A binder for this bacterial winged helix-turn-helix transcriptional regulator faced a problem of mixed chemistry. The site was largely helical, with leucine, phenylalanine and alanine side chains lying close to histidines and charged residues. Covering such a surface meant burying nonpolar groups while leaving polar ones either a partner or access to water. All structures and binding outcomes here were computed, and none was measured.

Target sequence: MAVVVSTFQALADPTRLKILYALTKQTCCVRDLAILVGVSESAVSHQLRLLRDRHLVRQKRAGNVIYYSLDDGHLAVLFREAEHHADHVYQGIPDHPYFLDDTTHSPEK

Starting minibinder, the first template: SRFRRRRRRILRAALRDLARRYGLPPDIRRLILENLEPDTESFIRLGEIVAERGSRKALRIVMILMIIYVWLADEDERREREEEEEEEEEGQ

Structure prediction before any mutation:
Amino acid sequence: MAVVVSTFQALADPTRLKILYALTKQTCCVRDLAILVGVSESAVSHQLRLLRDRHLVRQKRAGNVIYYSLDDGHLAVLFREAEHHADHVYQGIPDHPYFLDDTTHSPEK
Amino acid sequence: SRFRRRRRRILRAALRDLARRYGLPPDIRRLILENLEPDTESFIRLGEIVAERGSRKALRIVMILMIIYVWLADEDERREREEEEEEEEEGQ
């Protein structure tokens, strides 16, 4: 339950969600995330500290740069499932309800 | 607004697909549908409601819906900016 509550709290903030989504795609430093998400580096650093304290991201130092990655494989699965359904609902799939009903609206040739 | 109505429609379609795919019981599906609105505070409340019921399926589905909502809201905000910029250019 504590992990579930922490995940909901992370999803409830748009900036935090965008950071987590970027980290499902690649390992990133603060500057990369600030550019990708469109917020200041200080805002990203603050969110990453919260996420690290909740064990949702981990960090690794490489020289003078700290890189972040997801610490929870379950988050990556949730994002991929959401991405799939968003594509499904947006793009229409051959068996989508609109497609199945298309025969009643087809123009007569 | 038309974007809010669109987001609600898409979220309801996603709920229908997810409930069918994962076999969500009708009473839980109805509970989610009754509390499903395209805004952050409503999703937090919905998360608390389904967590109290102890349904792991419902909780997973609500998390997925929240992610979809944030993506839709971000996309709709971008579209609004682009429409405003196009109107400004046409009005020169």

Each trial made one edit to the template, the best design up to that point. The starting binder met the target mainly through helices 1 and 4.

## Trial 1: Y22->F

Binder Y22, in helix 1, hydrogen-bonded to target E81. With Y22->F in place, predicted binding was about the same as the template's, and the edit was not kept. Lacking the hydroxyl, F22 only grazed E81, while binder D17 gained a hydrogen bond to target H85, which may have compensated.

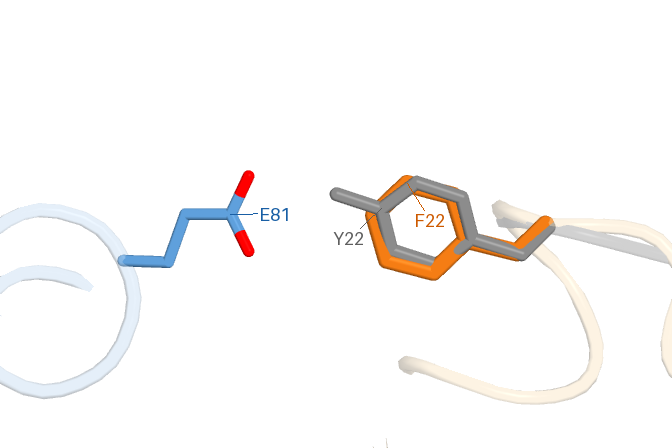
Y22->F near target E81, with the old binder overlaid on the new pose, the old side chain gray, the new one orange and target residues blue. Dashes in these pictures mark polar contacts in a single prediction; the text counts only contacts that most of the models share.

## Trial 2: W71->F

In helix 4, binder W71 rested against target E83 and A86. Under W71->F, computed affinity hardly moved, so tryptophan stayed. The smaller ring met target Y21 and F79 instead, apparently an even trade in this template.

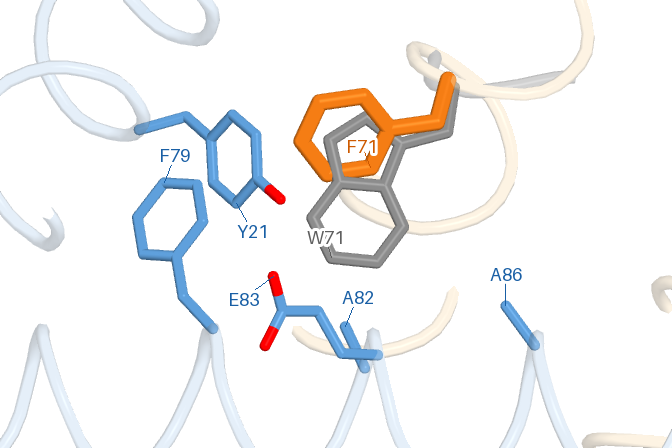
W71->F with target Y21, F79, A82, E83 and A86.

## Trial 3: L18->A

Binder L18, in helix 1, pressed against target H85. The L18->A edit helped predicted binding greatly, and this variant became the template.

Alanine itself scarcely reached H85, but binder D17 now hydrogen-bonded to target H85 and H88, and binder A13 met target V89. Some contacts disappeared, including the hydrogen bond from binder Y22 to target E81. Leucine's bulk had probably kept helix 1 from settling against the histidines, so a smaller side chain let its neighbors do more.

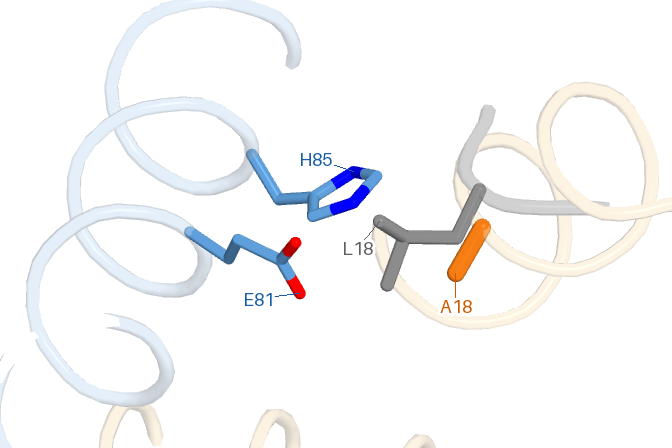
L18->A with target E81 and H85.

## Trial 4: R78->Y

Binder R78, in helix 4, had no lasting contact with the target. For the R78->Y variant, expected binding was on par with the template's, and arginine remained. Tyrosine found no steady partner either, suggesting that this position lay outside the working interface.

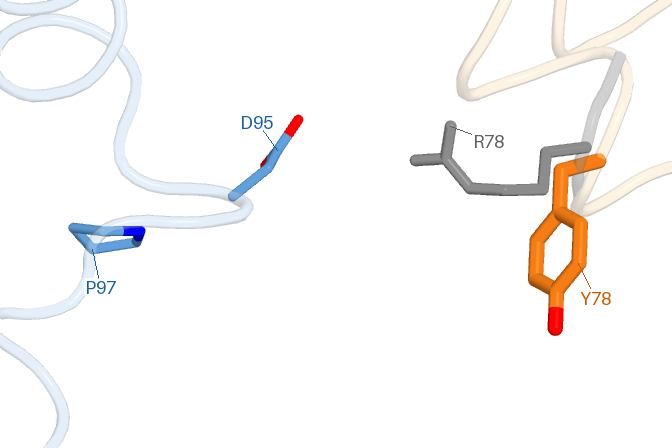
R78->Y with target D95 and P97.

## Trial 5: M63->F

Binder M63, in helix 4, nestled among target T7, F8, L11 and L78. Next to the template, the M63->F variant was predicted to bind far worse and was discarded. Phenylalanine retained F8, L11 and L78 but lost T7, and binder I64 came away from target L78. Methionine can bend to fill an irregular hollow, which a rigid ring probably could not do here.

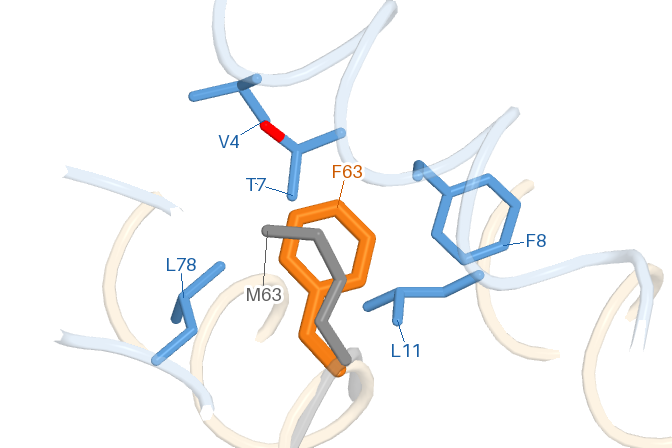
M63->F among target V4, T7, F8, L11 and L78.

## Trial 6: D74->L

Binder D74, in helix 4, lay against target K18 and formed a salt bridge with it. With D74->L in place, modelled binding was much weaker than the template's, and the edit was rejected. Leucine still touched the lysine but could not pair with its charge, the likeliest cause of the drop. Binder I67 also lost contact with target L17.

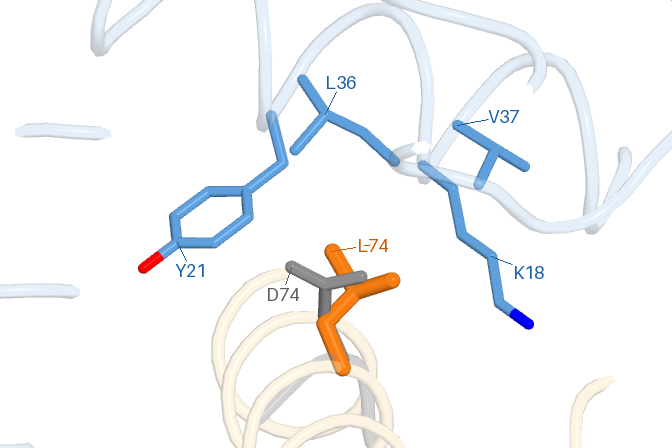
D74->L with target K18, Y21, L36 and V37, the old binder overlaid on the new pose.

## Trial 7: V70->I

Binder V70, in helix 4, touched target P14, L17 and K18. Under V70->I, predicted affinity fell sharply, so valine stayed. Isoleucine touched the same residues, leaving the result unexplained by contacts alone. Its extra carbon may have crowded an already snug space.

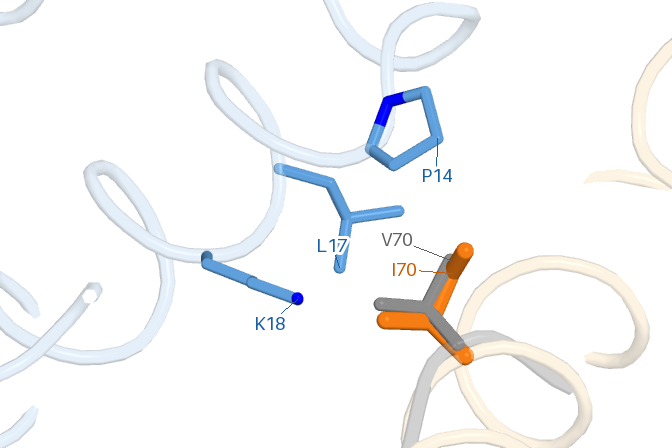
V70->I with target P14, L17 and K18.

## Trial 8: R21->Y

In helix 1, binder R21 hydrogen-bonded to target H84 and lay alongside target H85. The R21->Y edit helped predicted binding and joined L18->A in the template.

Tyrosine gave up the bond to H84 but stayed against H85. Binder A18 now made firmer contact with that histidine, and binder Y22 recovered its hydrogen bond to target E81. A flat ring may have seated helix 1 on the histidine better than a flexible, charged chain had.

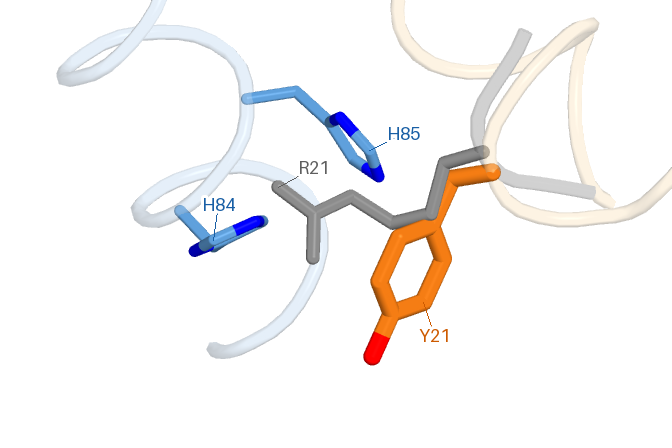
R21->Y with target H84 and H85.

## Trial 9: W71->F

In the current template, binder W71 contacted target Y21, A82, E83 and A86. For the W71->F variant, expected binding was far weaker than the template's, and the edit was dropped.

Phenylalanine touched target L17, Y21 and I93, abandoning A82, E83 and A86. The same edit had been neutral in trial 2, when tryptophan reached less of the target. The large indole had perhaps come to bridge surfaces that a smaller ring could not span, so its value depended on the surrounding design.

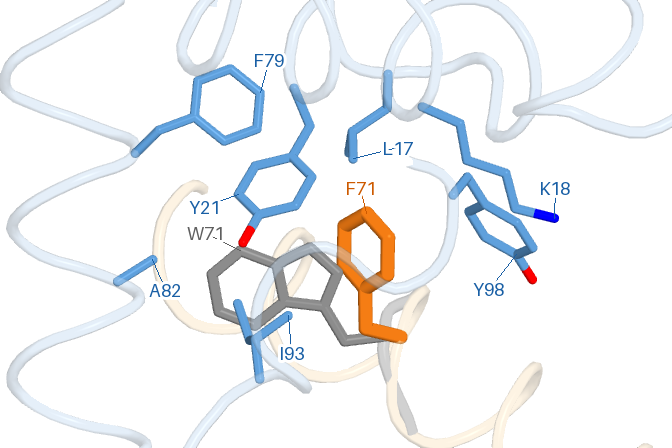
W71->F with target L17, K18, Y21, F79, A82, I93 and Y98.

## Trial 10: M66->V

Binder M66, in helix 4, covered target F8, L11 and A12. Next to the template, the M66->V variant was predicted to bind much worse and was set aside. Valine merely brushed target F8, L11 and L17. It was probably too short to fill the space, and its branching near the backbone also tends to be less favorable in a helix.

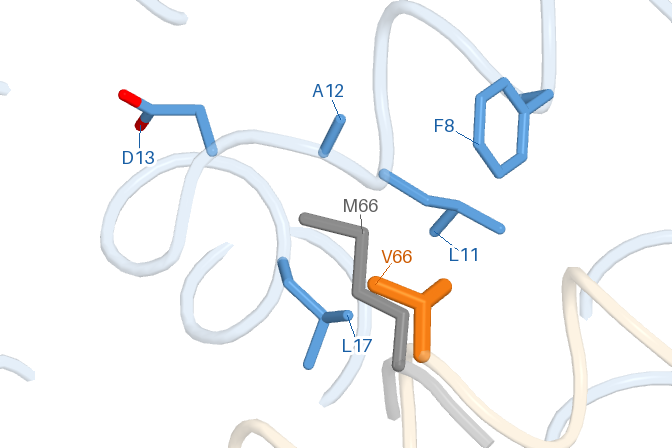
M66->V with target F8, L11, A12, D13 and L17.

## Trial 11: V70->T

Binder V70 now sat against target L17 and K18. With V70->T in place, computed binding was far weaker than the template's, and valine was retained.

Threonine hydrogen-bonded to the backbone of target L11 and touched P14 and L17, while the whole binder shifted its pose. The new bond evidently did not repay the loss of a nonpolar fit. Together with trial 7, this suggested a position sensitive to both size and polarity.

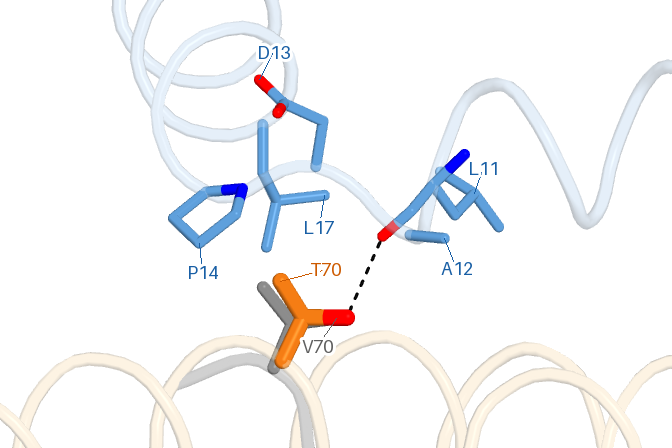
V70->T with target L11, A12, D13, P14 and L17, the old binder overlaid on the new pose.

## Trial 12: M63->F

In the template carrying R21->Y, binder M63 still contacted target T7, F8, L11 and L78. Under M63->F, predicted affinity dropped steeply, and methionine stayed. The ring kept only L11 and L78, while binder R56 lost target M1 and V4. As in trial 5, a stiff side chain seemed to fit poorly and disturb other contacts along helix 4.

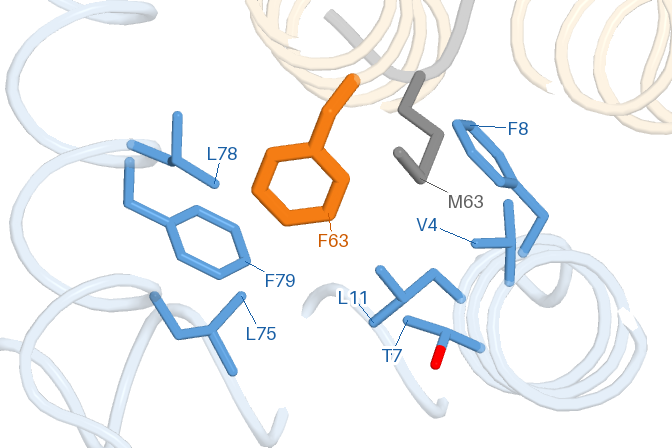
M63->F with target V4, T7, F8, L11, L75, L78 and F79.

## Trial 13: A13->L

Binder A13, in helix 1, touched target V89. The A13->L edit was neutral for predicted binding and was not adopted. Leucine met the same valine and found no further partner, so there seemed to be room for bulk but little reward for it.

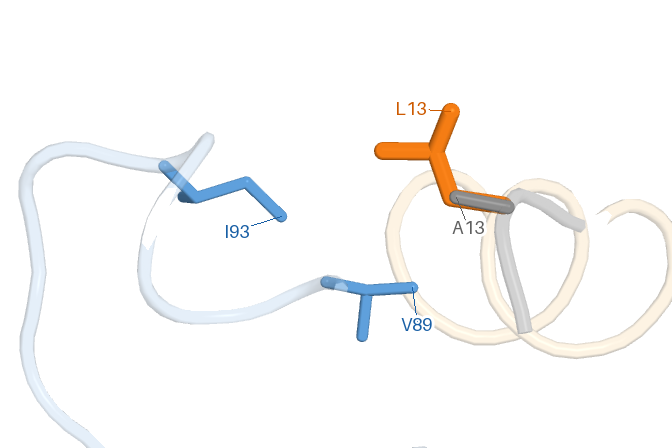
A13->L with target V89 and I93.

## Trial 14: V62->A

Binder V62, in helix 4, made only glancing contact with target F8. For the V62->A variant, expected binding was much weaker than the template's, and the edit was rejected.

Alanine grazed F8 too, so direct contacts did not explain the result. Elsewhere, binder T40, R56 and W71 lost target P14, V4 and A86, respectively. Valine may have helped hold the binder's helices in position.

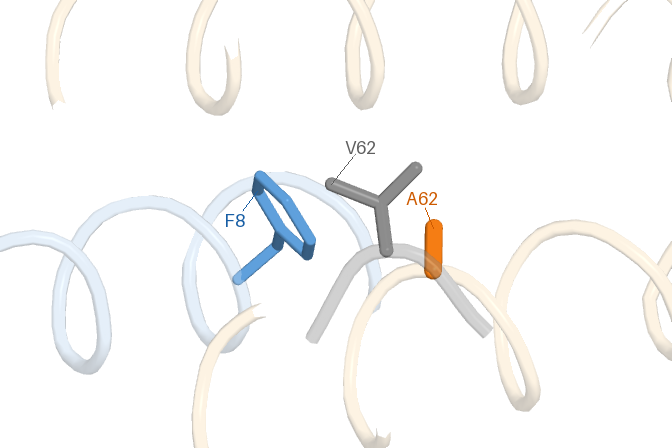
V62->A with target F8.

## Trial 15: Q92->H

Binder Q92, in the loop ending the chain, had no stable contact with the target. Next to the template, the Q92->H variant was predicted to bind about equally well, and glutamine remained. Histidine also stayed clear of the target, which probably explained the lack of effect.

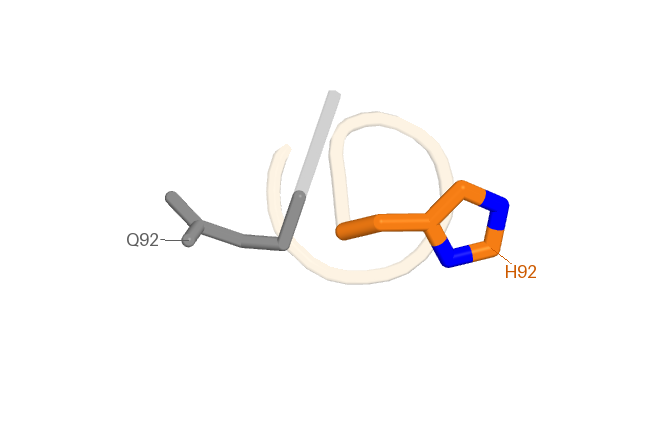
Q92->H, with no target residue close enough to be drawn.

## Trial 16: Y21->F

Binder Y21, in helix 1, lay against target H85. With Y21->F in place, predicted binding was about the same as the template's, so tyrosine stayed. Phenylalanine preserved the contact, suggesting that the gain in trial 8 came from the ring and did not need the hydroxyl.

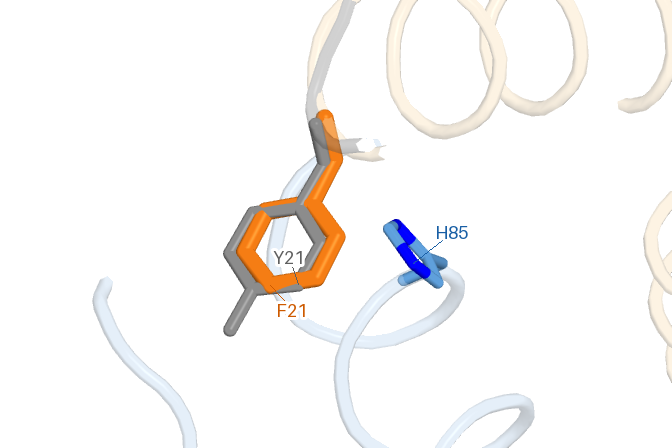
Y21->F with target H85.

## What the target favored

The best design came from trial 8 and carried L18->A and R21->Y. It had a confidently modelled interface and was predicted to bind far better than the starting binder.

Final sequence: SRFRRRRRRILRAALRDAARYYGLPPDIRRLILENLEPDTESFIRLGEIVAERGSRKALRIVMILMIIYVWLADEDERREREEEEEEEEEGQ

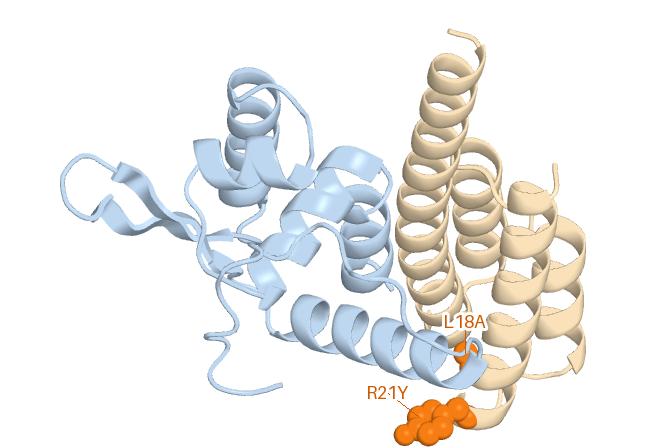
The final complex, with the target pale blue, the binder pale orange and side chains that differ from the start as orange spheres.

On helix 4, the predictions favored closely fitted nonpolar side chains: flexible methionines at binder positions 63 and 66 against target F8 and L11, valine at 70 against target L17, and valine at 62 despite its slight contact. Binder L59, I64, I67 and I68 extended this surface but were never varied. Binder position 74 favored a negative charge opposite target K18, and position 71 favored tryptophan once the helix 1 edits were present.

On helix 1, the predictions favored a small residue at binder position 18 and an aromatic ring at 21, both facing target H85, with binder D17 hydrogen-bonding to target H85 and H88. The edits tried at binder positions 13, 22, 78 and 92 made little difference. The choices to avoid, by these predictions, were leucine's bulk at 18, a rigid ring at 63, shorter side chains at 62 or 66, a larger or polar residue at 70, a smaller ring at 71 and loss of the charge at 74.